A phenylalanine projected from a loop of the target, a group 3 RNA methyltransferase TrmH from Bacteroidota, beside strands bearing both hydrophobic and charged side chains. Variants of a 93-residue minibinder were compared at this site. All structures and changes in binding described here were computed, and none was measured.

The target sequence was: MAYDERVANRIRESLAGHLAGRSLEEKILFQGLAFMVDDKLCVCVRNDVLLCRIGPDEFEAALEKNGVEPMVMNGRTAIGYVYVSPEAYSSQDAFNWWIEKCIGFNQFAKSSKKKK

The starting binder sequence was: MRRELERAVEEARREVTDPEVRREFEELVADARREGVPVEIQYYMTMYFLRKVRAGYSPAQLRRVLMELSDLLITYVAGEESDEAILYLFKPN

Predicted structure:
């Protein structure tokens, strides 16, 4: 299994409290579990690590926290996406805080790449 | 560029010796095709991976590369990353 089911359940529980009428869909993509809110990527989990879409405004501050790393490929950074390890989300309050950041950006995010 | 992609995939398949790395690479290739990732993106992704194989990356390092490529493709397919932004991340310096 490409993702920890306990972490996925924590995401489900936290999102349920923050949806405010927005739709939720779960998709398995590239062996990770992507949570789509209003057809927009919100958060993804692989193993026990969260891939959080928090957007550019919160990006730099998030990287200052222990257990948070940027998505970097070939020396180049994907701005607005952070990996959040268990160290950074261990308490319920911390976990909910990350989900709230993802939800806060989600309303400004662009829809997924689907047919025209 | 389809012929170039097919050649790159075959070279990567042949040069990877660890069975788990090969299986995960094959899964990534199959997933990218299934999700309709443009051939150019698939090509540069495959070439990026092949360069790490040729640089002597360990099986653990290669599996991490595949995981990172998979995550990046999630941001492309499910997010709003443009073709240009994704290609910028994969292309050699």
């Amino acid at each position: 299994m490409a993702y920890d089911e306990r972490v996925a359940n924590r995401i489900r529980e936290s999102l349920a409290g923050h949806l405010a009428g927005r739709s939720l869909e779960e998709k398995i993509l590239f062996q990770g579990l992507a949570f789509m809110v209003d057809d927009k990527l919100c958060v993804c989990v692989r193993n026990d690590v969260l891939l959080c879409r928090i957007g550019p405004d919160e990006f730099e501050a998030a990287l200052e926290k222990n257990g948070v790393e940027p998505m970097v490929m070939n020396g180049r950074t994907a701005i607005g996406y952070v990996y959040v390890s268990p160290e950074a989300y261990s308490s319920q309050d911390a976990f909910n805080w990350w989900i709230e950041k993802c939800i806060g950006f989600n309303q400004f995010a662009k829809s997924s790449k689907k047919k025209k | 560029m389809r012929r170039e992609l097919e050649r790159a995939v075959e070279e990567a398949r042949r040069e990877v010796t660890d069975p788990e790395v090969r299986r995960e690479f094959e899964e990534l290739v199959a997933d990218a095709r299934r999700e309709g990732v443009p051939v150019e993106i698939q090509y540069y992704m495959t070439m990026y991976f092949l360069r790490k194989v040729r640089a002597g990356y360990s099986p653990a390092q290669l599996r991490r590369v595949l995981m990172e490529l998979s995550d990046l493709l999630i941001t492309y397919v499910a997010g709003e990353e443009s073709d240009e932004a994704i290609l910028y991340l994969f292309k050699p310096n």

That phenylalanine, target F30, lay against binder helices 2 and 4. Helix 4 also crossed the target's strands, while helix 5 and the binder's tail followed the target loop from M73 to R76. Each mutant was compared with the parent sequence, meaning the best design up to that point, and only improvements were carried forward.

The first mutation, V77Y, replaced a helix 4 valine that rested on target L29 and F30 and shared a backbone hydrogen bond with K113. It was weaker binding that was predicted for this mutant. The tyrosine kept those contacts and reached target M36 and S112, but binder L28 lost F30 and binder N93 lost target R76. The larger ring may have disturbed the binder's seating.

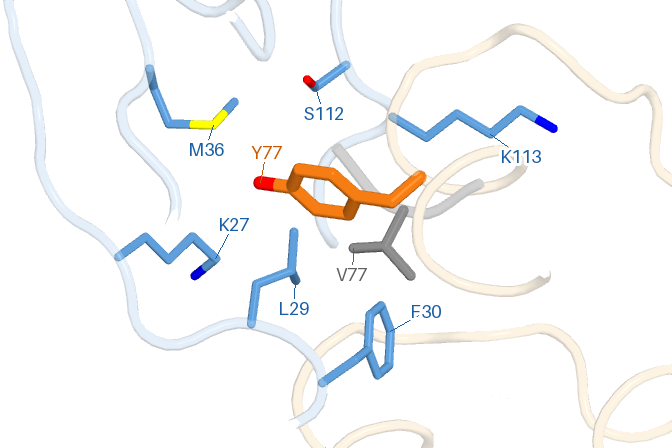
V77Y is shown with the old side chain in gray, the new one in orange and target residues, including L29, F30 and M36, in blue. Dashes in these pictures mark polar contacts in a single prediction; a bond that most other predictions lack is treated as absent in the text.

Y76W enlarged the adjacent binder residue, which lay against target K113. The direction of predicted binding was steeply downward. Tryptophan still touched K113, but binder A78 lost its packing with target M36 and its backbone bond with L41, and binder E80 lost its bond to target K110. The indole may have displaced the end of helix 4, although these changes did not fully explain so large a penalty.

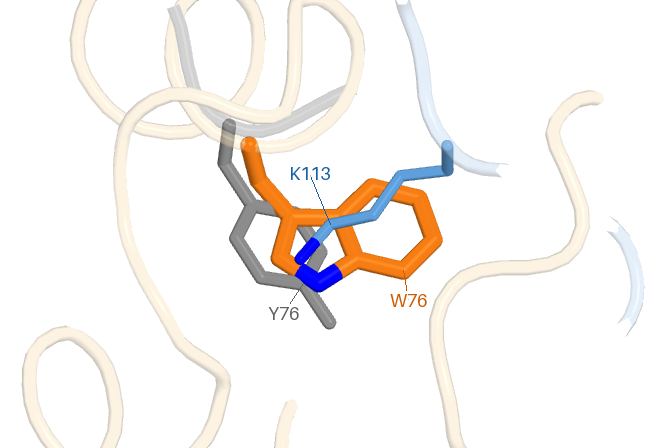
Y76W is shown beside target K113.

In helix 2, D31Y replaced an aspartate that touched target F30 and hydrogen-bonded to Q31. The substitution reduced the modelled affinity. Tyrosine lay on target L29 and F30 without a hydrogen bond, and binder E35 lost contact with both. The ring plausibly crowded out its neighbour while sacrificing a polar contact.

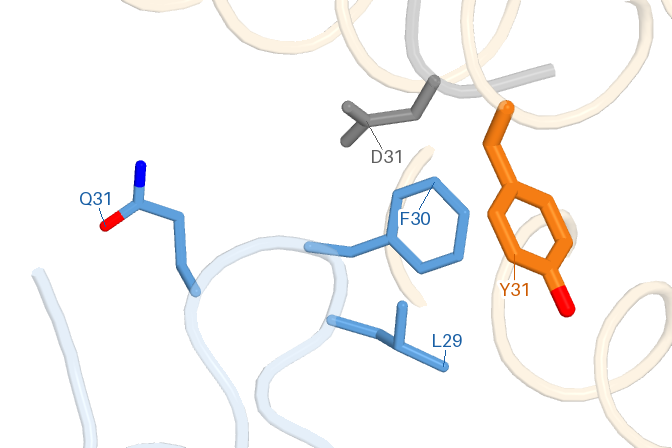
D31Y is shown with target L29, F30 and Q31.

A78L altered a helix 4 alanine that sat against target M36 and L41, its backbone bonded to that of L41. In terms of predicted binding, it was neither a gain nor a loss. Leucine additionally reached target L29 but gave up the backbone bond, and the effects may have cancelled.

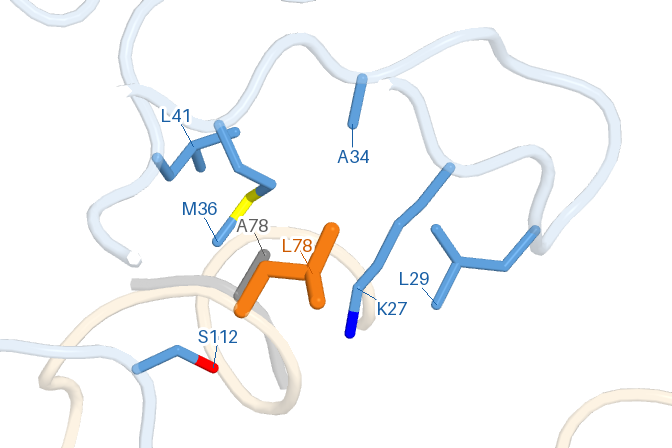
A78L is shown among target residues including L29, M36 and L41.

D31E lengthened the binder aspartate that met target F30 and Q31. With this mutation, recognition of the target was expected to continue essentially unaltered. Glutamate stayed on F30 and bonded to its backbone in place of Q31. Set beside D31Y, this suggested that an acidic, hydrogen-bonding side chain suited the position, whatever its exact partner.

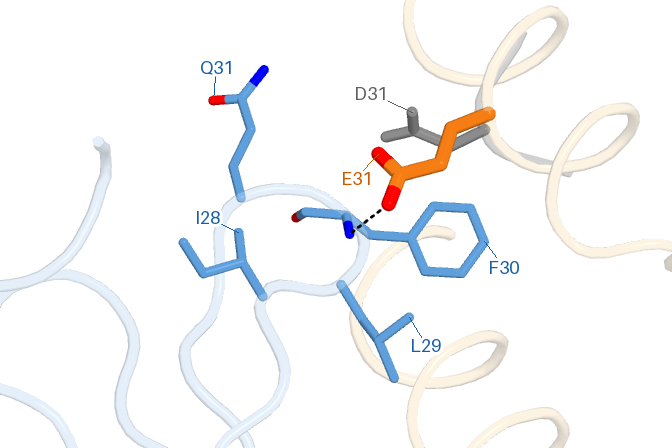
D31E is shown with target I28 through Q31.

In the binder's tail, K91Q replaced a lysine whose backbone bonded to target N74 and R76. What followed in the prediction was that binding held. Glutamine made the same bonds, presumably because they did not depend on the side chain.

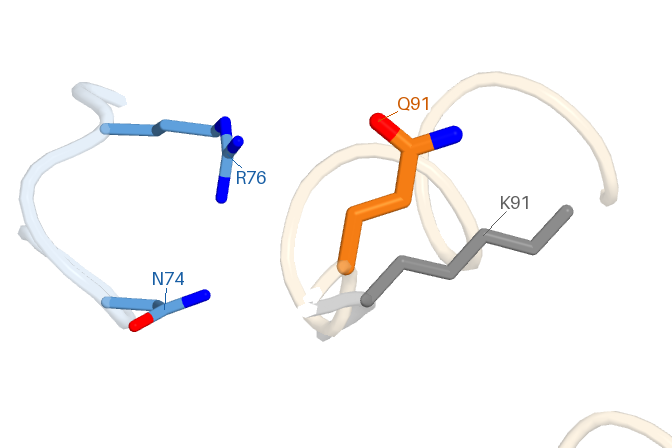
K91Q is shown with target N74 and R76.

D71F exchanged a helix 4 aspartate that formed a salt bridge with target R46 and both touched and hydrogen-bonded to Y83. Predicted binding moved upward, and the mutant became the parent sequence. The phenyl ring nestled among target C44, V45, R46, V49, L51 and Y83, while binder R64 gained a salt bridge with target E69. Covering this largely nonpolar patch probably outweighed the polar bonds lost, since a carboxylate pays heavily to shed water and an aromatic ring benefits from burial.

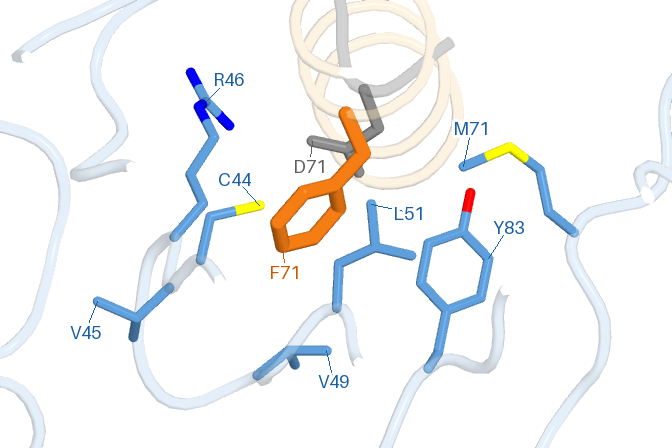
D71F is shown with target residues including C44, R46, V49, L51 and Y83.

Q42I changed a helix 3 residue with no persistent target contact. The substitution was neutral with respect to computed affinity. Isoleucine likewise stayed clear of the target, so its hydrophobicity apparently added nothing to the interface.

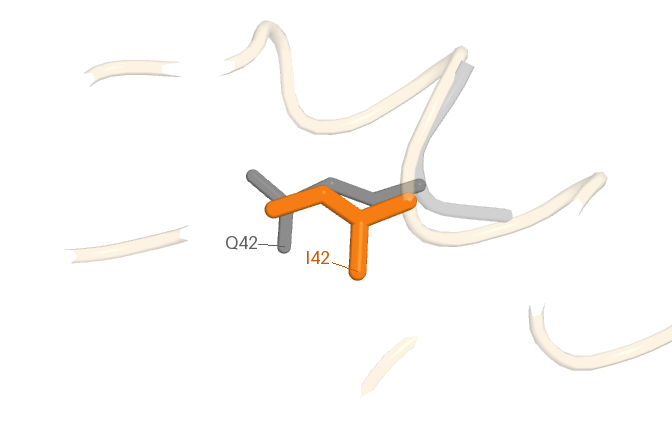
Q42I is shown with no target residue near enough to be drawn.

D83E lengthened a helix 5 aspartate that had no stable partner on the target. For predicted binding, it stood level with the parent sequence. The longer side chain kept the charge and found no lasting partner either.

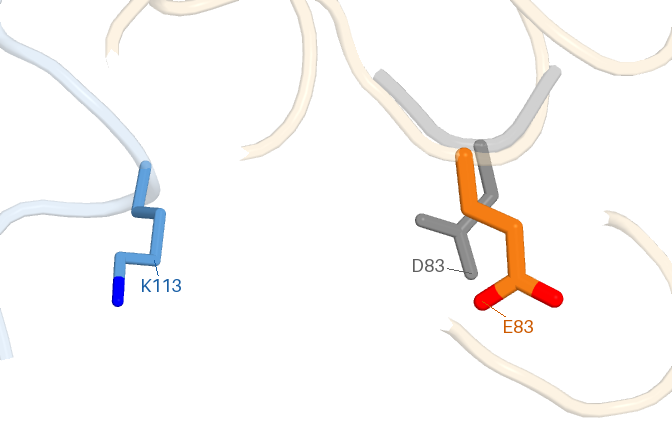
D83E is shown with target K113.

E26D shortened a helix 2 glutamate lying outside the interface. Recognition was predicted to remain much the same if this change was made. Aspartate also made no regular contact, which probably accounted for the result.

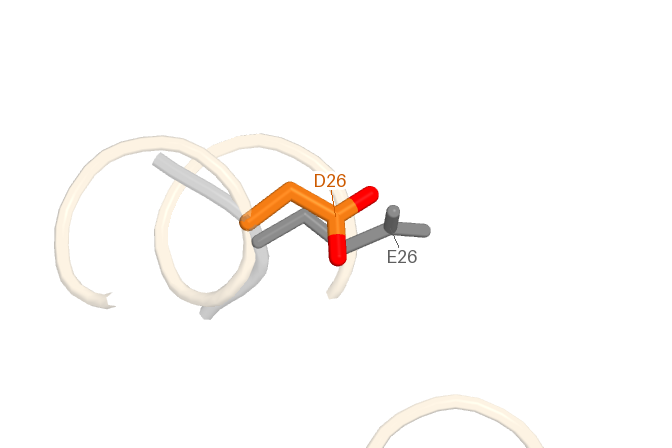
E26D is shown without target residues, none being close enough.

E80G removed the side chain from a loop residue just after helix 4, which in the parent sequence touched target S112 and bonded to it through the backbone. In terms of modelled binding, this was an improvement, and it was retained alongside D71F. Glycine only grazed target K110 through K113, but binder E81 gained a salt bridge with target R53. Glycine's backbone freedom may have let the loop present its neighbour more favourably.

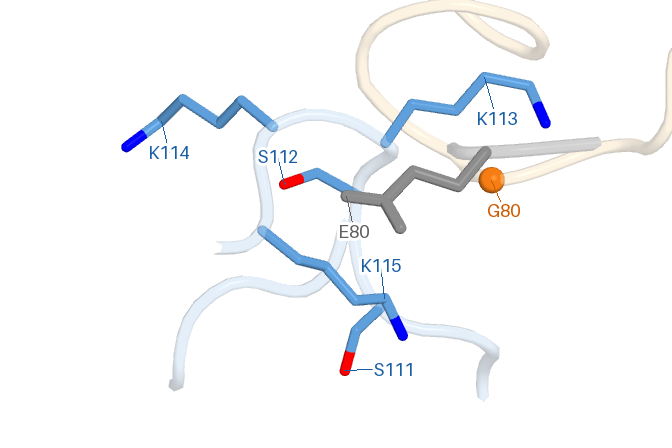
E80G is shown beside target S111 through K115.

E27Q removed the charge from a helix 2 residue that only brushed target Q31. It was essentially unchanged binding that the prediction returned. Glutamine settled against Q31 and binder S70 bonded to target R46, but binder D31 lost its bond to Q31, suggesting an even exchange.

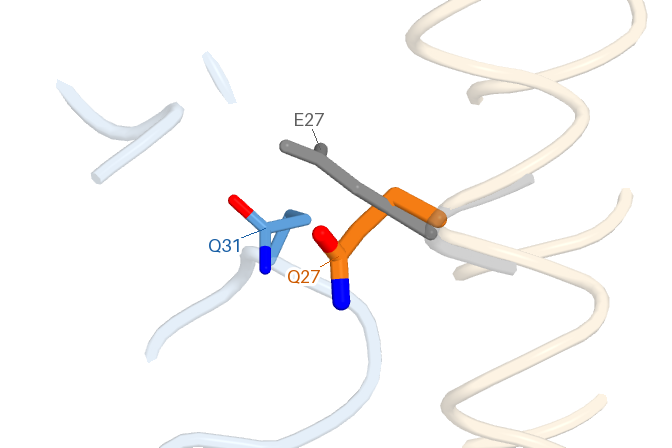
E27Q is shown with target Q31.

In helix 5, F90L replaced a phenylalanine that leaned on target M73 and made a backbone bond to N74. The computed direction of binding was upward, and F90L joined the parent sequence. Leucine kept the bond but no longer packed against M73, while binder L89 gained contact with target T77 and the backbone of binder K91 bonded to N74. The smaller side chain may have allowed the surrounding segment to fit the target loop more closely.

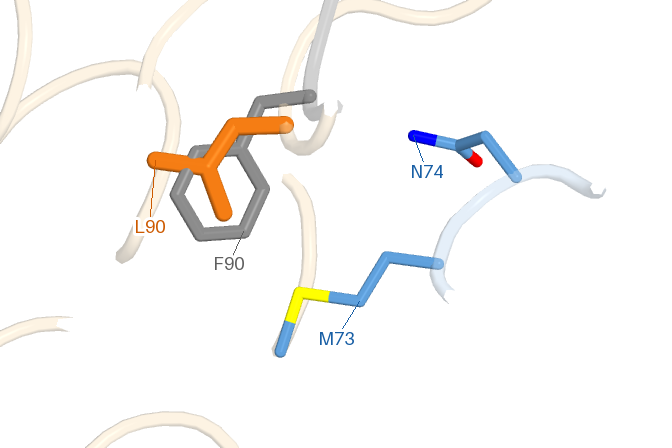
F90L is shown with target M73 and N74.

T75M replaced a helix 4 threonine in contact with target Y81. The substitution had no clear effect on predicted affinity. Methionine extended to target L51 and M71 as well, but binder L69 lost target M73, so packing may have been merely redistributed.

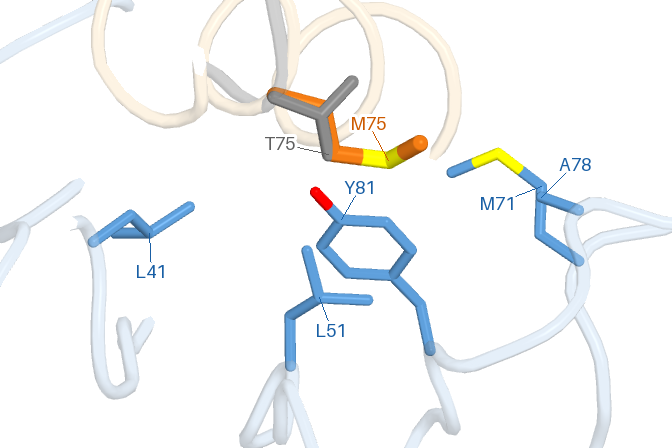
T75M is shown with target residues including L51, M71 and Y81.

P92L altered a tail proline that lay only lightly against target N74 and R76. As to expected binding, it was neither a step forward nor a step back. Leucine remained just as peripheral, and new contacts from binder E35 and V77 to target K114 brought no evident benefit.

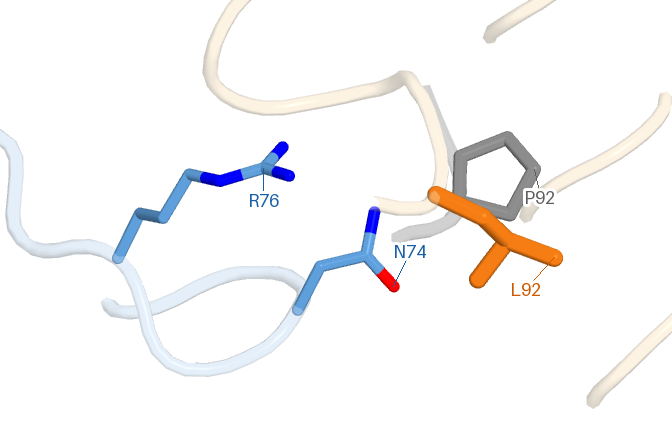
P92L is shown with target N74 and R76.

Y88D replaced a helix 5 tyrosine that lay against target R76 and bonded to it through the backbone. With the mutation in place, recognition was predicted to continue about as before. Aspartate kept the bond and lost the packing, implying that the ring had contributed little.

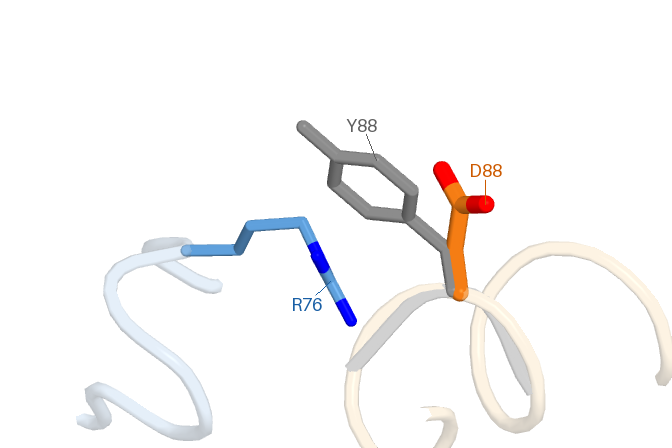
Y88D is shown with target R76.

The best design overall combined D71F, E80G and F90L. It was predicted to bind far better than the starting design, and its interface was modelled with confidence.

Its sequence was: MRRELERAVEEARREVTDPEVRREFEELVADARREGVPVEIQYYMTMYFLRKVRAGYSPAQLRRVLMELSFLLITYVAGGESDEAILYLLKPN

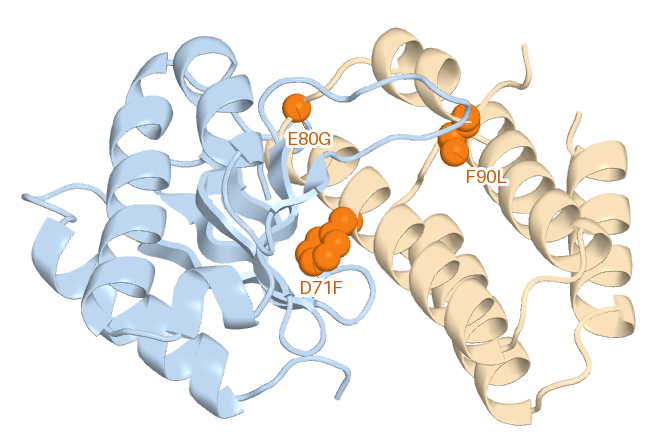
The final complex is shown with the target in pale blue, the binder in pale orange and the side chains that differ from the start as orange spheres.

The predictions favoured an interface centred on binder helix 4, with phenylalanine rather than aspartate at position 71, facing target C44, V49, L51 and Y83. Aliphatic binder residues L73, I74, V77 and A78 together covered target L29, F30, M36 and L41, flanked by a hydrogen-bonding acid at binder position 31. Glycine was preferred at position 80, beside a glutamate paired with target R53. Leucine was preferred at position 90, in a stretch that held target N74 and R76 largely through the binder's backbone and tolerated new side chains at 88, 91 and 92. The predictions disfavoured tyrosine at binder positions 31 and 77, both next to target F30, and above all tryptophan at 76. Longer hydrophobic side chains at 75 and 78 reached more of the target without a predicted gain, and the mutations away from the interface offered none either.